The target is a bacterial DUF433 domain-containing protein.

Target sequence: MTTTIDIGTLIVKTPDTCGGRPRIANRRLSVQQIAVLYTREKLSPEEIKEEYDGLTLAEVHAALAYYYANTEQIETYLAQEKAEYDRAVAEYRKNQQL

Starting nanobody (VHH), numbered sequentially along the chain: DVQLVESGGGLVQPGGSLRLSCVASGFTLKYFAVGWVRQAPGKGLEWVSEILFNGLPLYADSVKGRFAISRDNAKNTLYLQMNRLKPEDTAVYYCARGEERLDNIDYAGQGTQVTVSS

In silico complex, binder last:
């Protein structure tokens, strides 16, 4: 009997893991992290796979498919993180000056 | 092969400073959450500090203002600057890696001993 993988099961959202953001099933690797590596760091799917032990090309492509199907949502998450980072850096620099 | 190699531990008097280093190989530091956990004698592991994928440094309350984490992506090396050291900072310090946070550590180094004593 041939086992067929439902590719929709490769991406999950659960409370308390990655802040409930979409992620690879059974890992703490979010869709948005894969998207950043592909779209901003310009890693190929193969290069992404090679950075993370046991990650499959199916999982990488599922994350990218999820990203392109839900781009506005994922980009909103990324913008929120950037804003939090910028606030933290500004607060740190302020505290270093006194 | 993924490896994390710590160095820079030693014996220091209270109020002193040490800088720990962690050289990573087999992976690219900036694509992971990386940081430091420690184990004091007779205690479990304690999260100390980590630097996130986006570069944001995070610290345990017990070390805020005294410790500074940084990374040098060109050397694939993580640092922990420890200032105003206290006897309660005595521990084996481990460099650790996680995918997005150190809540699930997948690799750690051998550890480096830090002893703060008169």
């Amino acid at each position: 009997m041939t086992t067929t993988i439902d590719i929709g099961t490769l991406i999950v959202k659960t409370p308390d893991t990655c802040g409930g953001r979409p992620r690879i099933a059974n890992r703490r690797l979010s869709v948005q992290q894969i998207a950043v590596l592909y779209t901003r760091e310009k890693l190929s799917p193969e290069e992404i796979k090679e950075e993370y032990d046991g990650l499959t090309l199916a999982e990488v492509h599922a994350a990218l498919a999820y990203y392109y199907a839900n781009t506005e949502q994922i980009e909103t998450y990324l913008a929120q993180e950037k804003a939090e980072y910028d606030r933290a850096v500004a607060e740190y620099r302020k505290n270093q000056q006194l | 092969d993924v490896q994390l190699v710590e160095s820079g531990g030693g014996l220091v008097q209270p109020g002193g400073s040490l800088r720990l280093s962690c050289v990573a190989s087999g992976f690219t530091l900036k694509y992971f959450a990386v940081g430091w956990v420690r184990q004091a004698p007779g205690k479990g592991l304690e999260w100390v500090s980590e630097i996130l994928f986006n570069g944001l440094p995070l610290y345990a309350d017990s070390v805020k203002g005294r410790f500074a984490i940084s990374r040098d992506n060109a050397k694939n090396t993580l640092y922990l600057q420890m200032n105003r050291l206290k006897p309660e900072d005595t521990a084996v310090y481990y460099c650790a890696r996680g995918e997005e946070r150190l809540d699930n550590i997948d690799y750690a180094g051998q550890g480096t001993q830090v002893t703060v004593s008169s």

All structures and binding effects described here, however plausible, are computed rather than measured.

## Variant 1

The binder receives two mutations, Phe53 to Val and Glu100 to Phe. Phe53 lies against the target's Gln33, Val36 and Leu37, while Glu100 forms a salt bridge with target Arg21 and hydrogen bonds with Arg28 and Ser30.

The variant is predicted to bind better and becomes the parent sequence. Val53 keeps only target Gln33, and Phe100 rests on Cys18 and Arg28. Nonpolar packing may outweigh the lost polar bonds, though neither mutation can be credited alone.

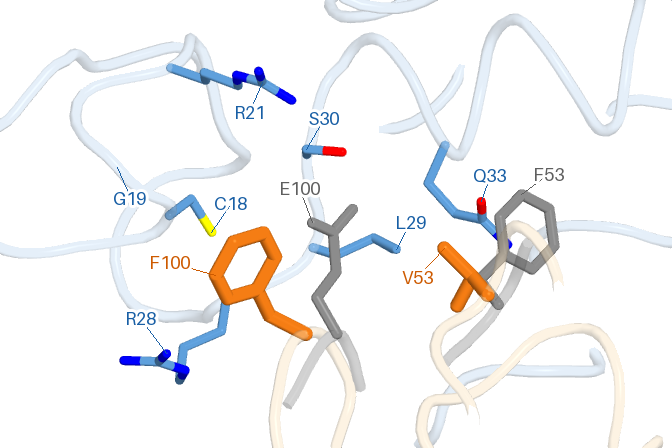
Glu100 to Phe and Phe53 to Val, with old side chains gray, new ones orange, and target residues including Cys18, Arg28 and Gln33 blue. Throughout, dashed lines are the polar contacts of just the one model drawn; the text goes by what most predictions agree on, which may be fewer bonds.

## Variant 2

Next come Thr28 to Lys and Asn54 to Tyr. Binder Thr28 hydrogen-bonds to target Glu51 through both backbone and side chain, whereas Asn54 only grazes target Glu81 and Tyr85.

The pair is predicted to be very damaging. Lys28 makes a salt bridge with Glu51, and Tyr54 meets target Val36, Leu78 and Glu81. A flexible charge may be a poor substitute for threonine's short-range hydrogen bonds.

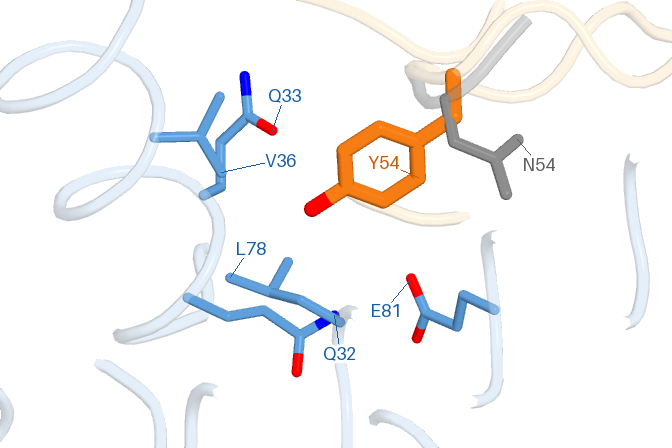
Asn54 to Tyr beside target Val36, Leu78 and Glu81.

## Variant 3

The mutations are Glu99 to Lys and Asn104 to Gln. Binder Glu99 forms a salt bridge with target Arg27 and touches Arg28 and Tyr52; binder Asn104 also leans on Arg28.

Predicted binding is far worse, and the binder cannot be placed reliably. Putting a positive charge beside the target's arginines is the likely problem.

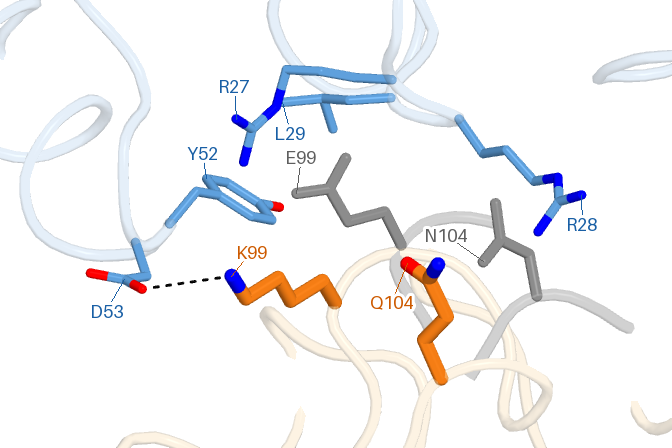
Glu99 to Lys and Asn104 to Gln, with target Arg27, Arg28 and Tyr52.

## Variant 4

This variant combines Phe100 to Glu with Asn104 to Tyr. Both old residues touch target Arg28, and Phe100 also covers target Cys18.

The combination is predicted to be tolerated, with little change, so the parent sequence stays. Glu100 hydrogen-bonds to target Ser30, and Tyr104 remains against Arg28. Polar bonds may compensate for the missing ring, at least alongside Tyr104.

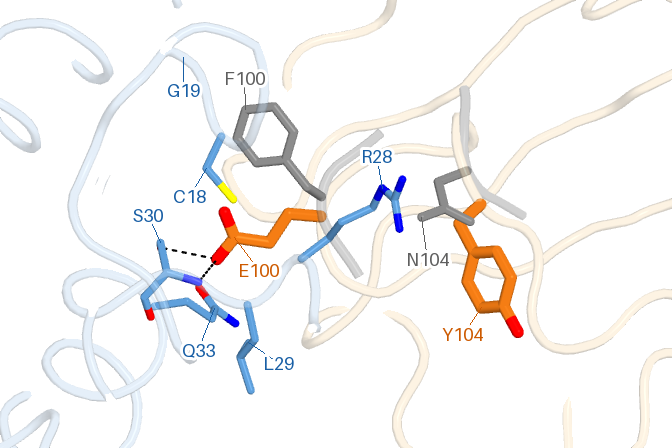
Phe100 to Glu and Asn104 to Tyr near target Cys18, Arg28 and Ser30.

## Variant 5

Tyr31 to Phe accompanies Phe100 to Pro. Binder Tyr31 nestles among target Leu37, Glu41, Leu43 and Glu51, its backbone bonded to Gln33 and Tyr52. Phe100 contacts target Cys18 and Arg28.

This variant is predicted to bind much worse. Phe31 preserves the tyrosine's contacts, but Pro100 finds no lasting partner and the binder moves, which points toward proline as the cause.

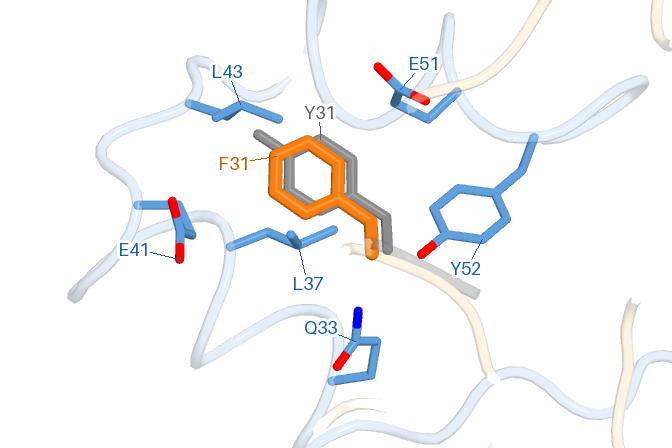
Tyr31 to Phe among target Leu37, Glu41, Leu43 and Glu51.

## Variant 6

Here Asn54 to Tyr is paired with Phe100 to Gly. Asn54 scarcely reaches target Glu81 and Tyr85, while Phe100 sits on target Cys18 and Arg28.

The changes are predicted to be damaging. Gly100 offers almost no contact, and the binder repositions, with Tyr54 bonding to target Ser30 and Thr28 releasing target Glu51. Removing the ring at 100 may let the binder slide.

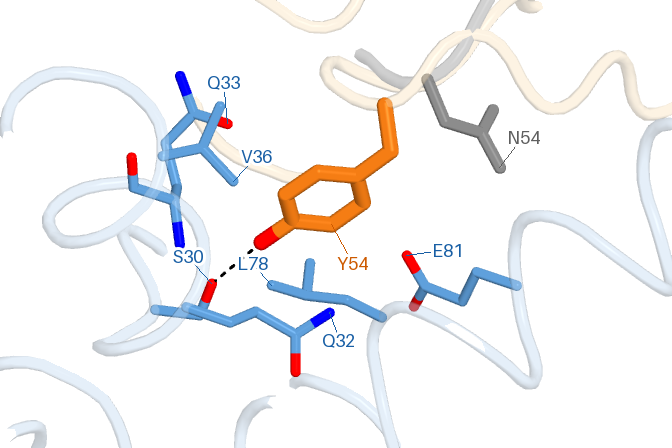
Asn54 to Tyr with target Ser30, Gln32, Gln33 and Val36.

## Variant 7

Phe32 to Trp is tried with Asn54 to Tyr. Phe32 lies against target Tyr52, and Asn54 is at the fringe of target Glu81 and Tyr85.

Better binding is predicted, and both mutations enter the parent sequence. Trp32 keeps Tyr52 and adds a hydrogen bond to target Glu51; Tyr54 touches Glu81 and bonds to target Glu84. Binder Glu99 and Phe100 also gain contact with target Leu29 and Arg21, respectively. Rings that donate hydrogen bonds plausibly suit these glutamates, although variants 2 and 6 show that Tyr54 does not guarantee a gain.

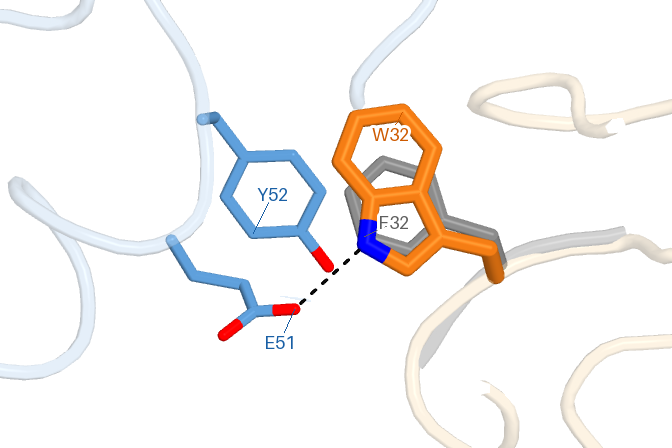
Phe32 to Trp beside target Glu51 and Tyr52.

## Variant 8

The mutations are Trp32 to Tyr and Phe100 to Gly. Trp32 engages target Glu51 and Tyr52, and Phe100 now rests on target Cys18 and Arg21.

The variant is predicted to bind far worse, with no dependable arrangement of the complex. Glycine removes packing surface and may loosen the loop, though Tyr32 could contribute.

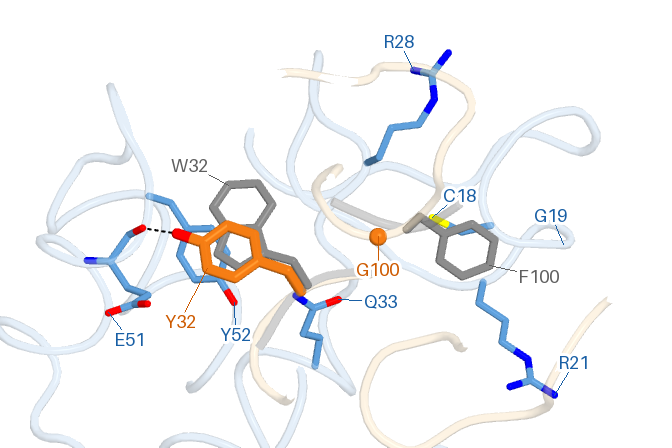
Phe100 to Gly and Trp32 to Tyr, with target Cys18, Arg21, Glu51 and Tyr52.

## Variant 9

Trp32 to Asn comes with Val53 to Tyr. Trp32 bonds to target Glu51 and lies on Tyr52; Val53 touches target Gln33.

Together they are predicted to be severely damaging. Asn32 hardly reaches the tryptophan's partners. Tyr53 meets target Val36 and bonds to Glu41, but the binder shifts and loses its bonds to target Glu84 and Leu29. Too little bulk at 32, or too much at 53, could explain this.

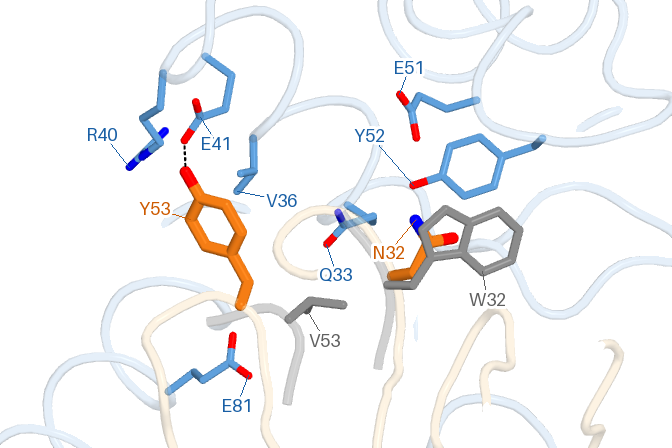
Val53 to Tyr and Trp32 to Asn near target Val36, Glu41, Glu51 and Tyr52.

## Variant 10

Phe100 to Asp and Asn104 to Ser follow. Phe100 covers target Cys18 and Arg21, and Asn104 contacts target Arg28.

Much worse binding is predicted. Asp100 gains a salt bridge with Arg21 and a hydrogen bond to target Ser30, and Ser104 retains Arg28. However, the binder moves, separating its Glu99 from Arg28 and breaking Tyr54's bond to target Glu84. An attractive local charge pair may come at the expense of the wider fit.

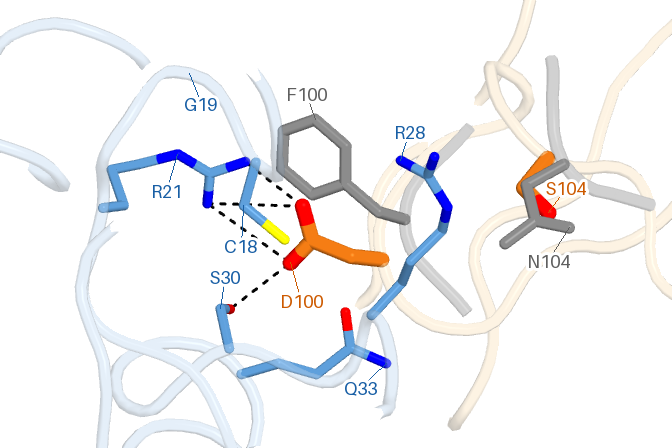
Phe100 to Asp and Asn104 to Ser with target Arg21, Arg28 and Ser30.

## Variant 11

This variant carries Val53 to Leu and Phe100 to Trp. Val53 contacts target Gln33, while Phe100 lies over target Cys18 and Arg21.

The pair is predicted to be advantageous and joins the parent sequence. Leu53 stays on Gln33, and Trp100 spans target Cys18, Arg21 and Arg28. A broad, electron-rich indole is a plausible match for arginines, but leucine may share the credit.

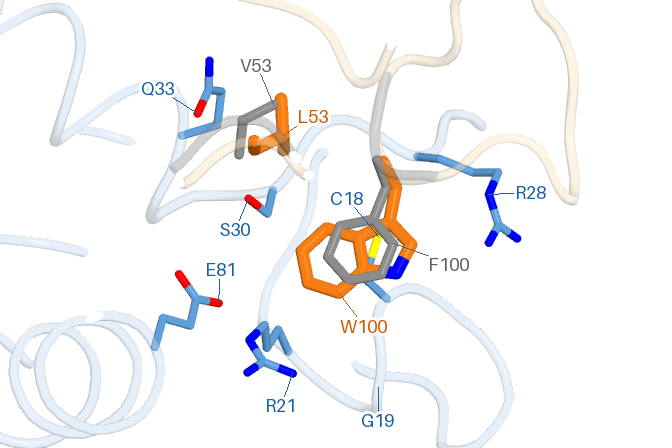
Phe100 to Trp and Val53 to Leu with target Cys18, Arg21, Arg28 and Gln33.

## Variant 12

Leu53 to Tyr is combined with Trp100 to Ile. Leu53 touches target Gln33, and Trp100 covers target Cys18, Arg21 and Arg28.

The variant is predicted to bind far worse. Its position on the target is uncertain, so contacts cannot tell us which mutation matters.

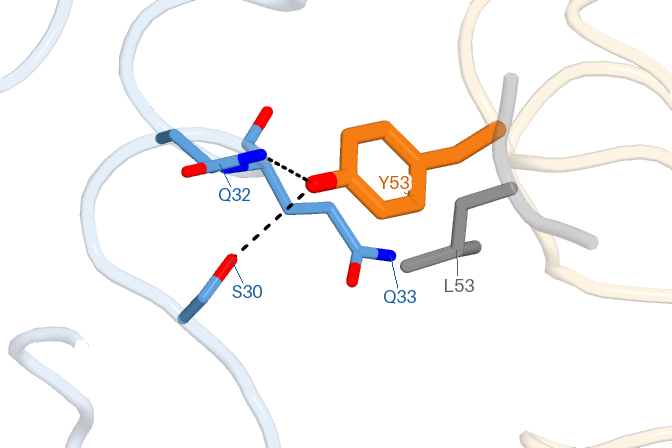
Leu53 to Tyr with target Ser30, Gln32 and Gln33.

## Variant 13

Trp32 to Phe and Leu53 to Phe restore two starting residues. Trp32 engages target Glu51 and Tyr52, and Leu53 meets target Gln33.

The reversal is predicted to be highly damaging. Phe32 keeps Tyr52 but cannot hydrogen-bond to Glu51. Phe53 adds target Val36, yet the bonds to target Glu84 and the Arg28 backbone disappear. Both the missing donor and the bulkier ring at 53 may matter.

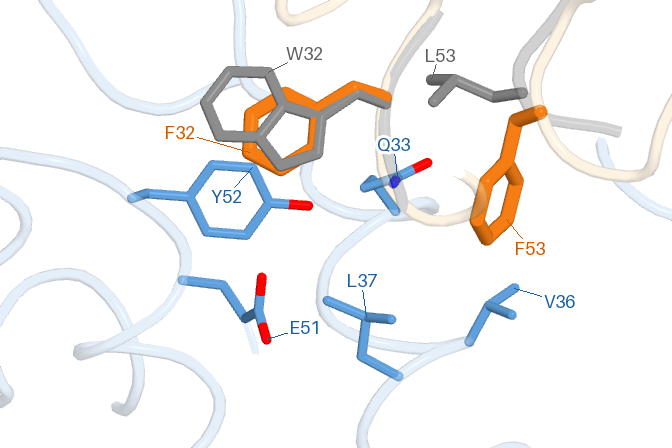
Leu53 to Phe and Trp32 to Phe beside target Gln33, Val36, Glu51 and Tyr52.

## Variant 14

The mutations are Trp32 to Thr and Trp100 to Gln. The first tryptophan contacts target Glu51 and Tyr52, the second target Cys18, Arg21 and Arg28.

Binding is predicted to be much worse. Thr32 makes only glancing contact, Gln100 turns to target Ser30 and Gln33, and binder Tyr31 and Tyr54 lose hydrogen bonds. The smaller polar residues apparently cannot together replace the rings' packing.

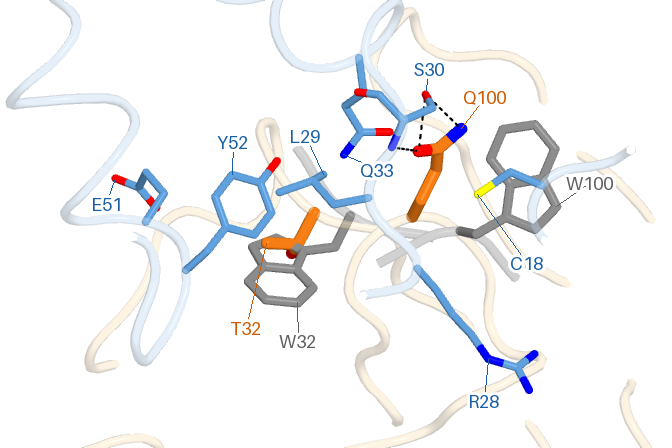
Trp100 to Gln and Trp32 to Thr with target Ser30, Gln33, Glu51 and Tyr52.

## Variant 15

Phe27 to Asn is paired with Lys30 to Phe. Binder Phe27 only brushes target Glu51, whereas Lys30 forms a salt bridge with target Glu41.

These mutations are predicted to be very damaging. Asn27 remains peripheral, Phe30 has no consistent partner, and binder Thr28 loses its bonds to Glu51. The missing salt bridge is one likely cost, and Phe27 may also support the loop's shape.

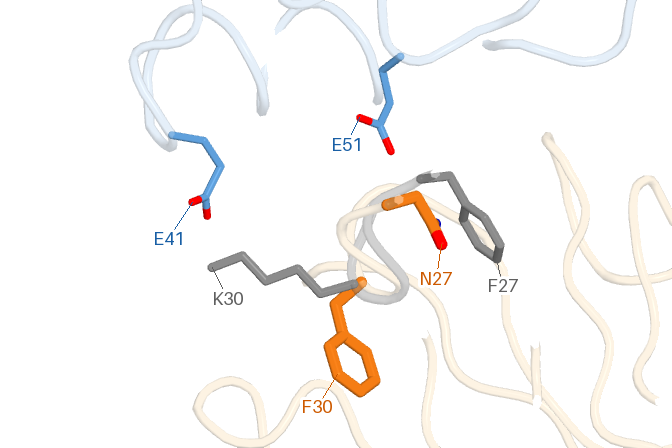
Lys30 to Phe and Phe27 to Asn near target Glu41 and Glu51.

## Variant 16

Next are Trp100 to Gly and Asn104 to Gly. Both old side chains touch target Arg28, with Trp100 extending to target Cys18 and Arg21.

The prediction is for far worse binding. The glycines scarcely reach the target, and the binder shifts, pulling Tyr54 away from target Glu81 and Glu84. Lost packing and added flexibility probably act together.

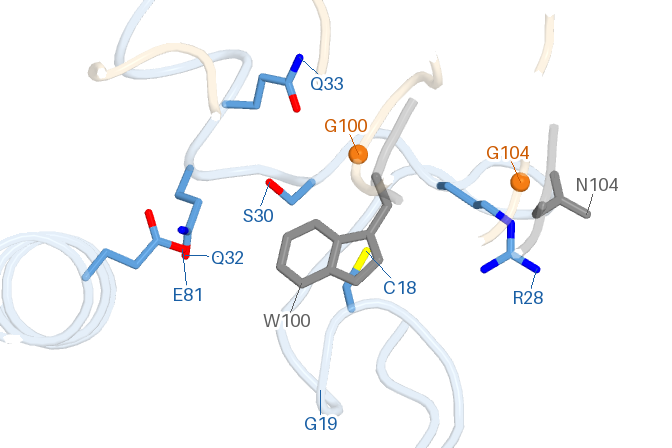
Trp100 to Gly and Asn104 to Gly with target Cys18, Arg28 and Gln33.

## Variant 17

Gly55 to Gln accompanies Glu99 to Arg. Gly55 just skims target Tyr85. Glu99 pairs with target Arg27 and hydrogen-bonds to the backbone of Arg28 and Leu29.

This variant is predicted to bind much worse, and no trustworthy placement emerges. As in variant 3, charge reversal is a likely cause, although replacing Gly55 could also strain its loop.

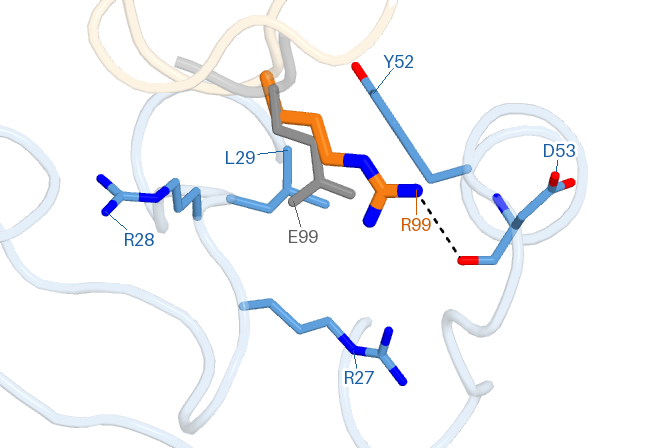
Glu99 to Arg with target Arg27, Arg28 and Leu29.

## Variant 18

The mutations are Glu99 to Met and Asp103 to Trp. The old residues form salt bridges with target Arg27 and Arg28, respectively.

The pair is predicted to be severely damaging and leaves the binding geometry unresolved. No positive charge is introduced here, which suggests that the acids contribute an attraction that neutral bulk cannot supply.

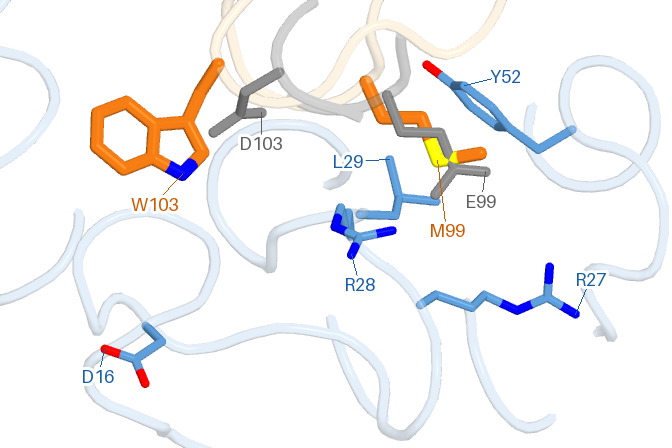
Glu99 to Met and Asp103 to Trp with target Arg27 and Arg28.

## Variant 19

Phe27 to Leu is tried with Leu53 to Phe. Phe27 has marginal contact with target Glu51, and Leu53 rests on target Gln33.

Predicted binding is far worse. Both new residues keep those contacts, although Tyr54 loses its bond to target Glu84. The contacts do not readily explain so large an effect.

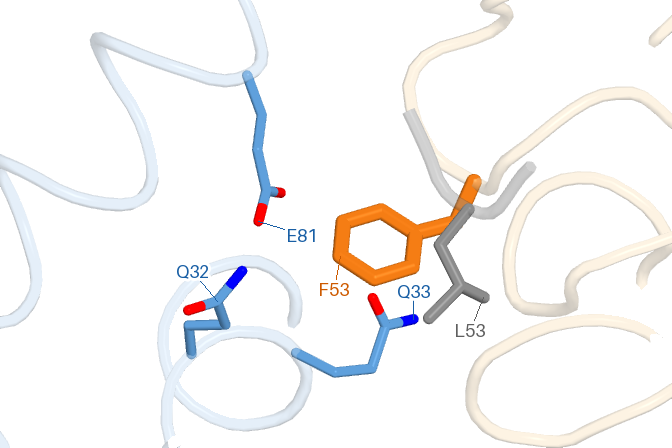
Leu53 to Phe beside target Gln32, Gln33 and Glu81.

## What the predictions favor

The best design is variant 11, which is predicted to bind far better than the start, with a confidently modelled interface. It carries Phe32 to Trp, Phe53 to Leu, Asn54 to Tyr and Glu100 to Trp.

Final sequence: DVQLVESGGGLVQPGGSLRLSCVASGFTLKYWAVGWVRQAPGKGLEWVSEILLYGLPLYADSVKGRFAISRDNAKNTLYLQMNRLKPEDTAVYYCARGEWRLDNIDYAGQGTQVTVSS

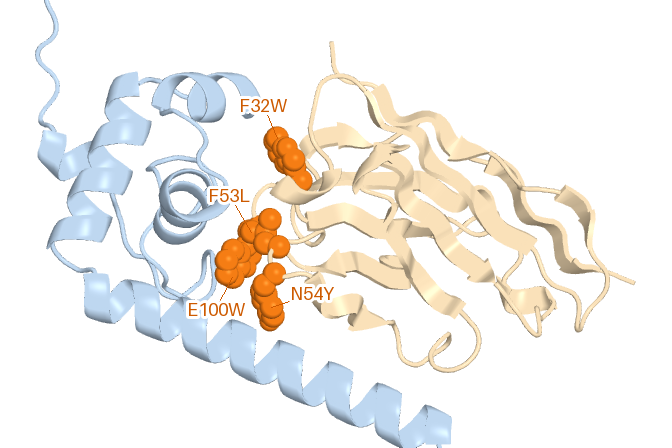
The final complex, with the target pale blue, the binder pale orange and side chains that differ from the start as orange spheres.

Because the mutations come in pairs, preferences at single positions are inferences. Against the target's arginine-rich loop, the predictions favor acids at binder positions 99 and 103, facing Arg27 and Arg28. Beside them they favor tryptophan at 100, covering target Cys18, Arg21 and Arg28, although glutamate there is tolerated in place of phenylalanine when paired with Tyr104.

Along the target's helices, they favor partners for the glutamates: binder Thr28 and Trp32 donating hydrogen bonds to Glu51, binder Lys30 pairing with Glu41, and binder Tyr54 where it can reach Glu84. An aromatic ring at 31 and a modest aliphatic residue at 53 complete the packing.

The predictions argue against positive charge at 99, glycine or proline at 100, small residues at 32 and aromatic rings at 53, and against new local contacts that displace the rest of the interface.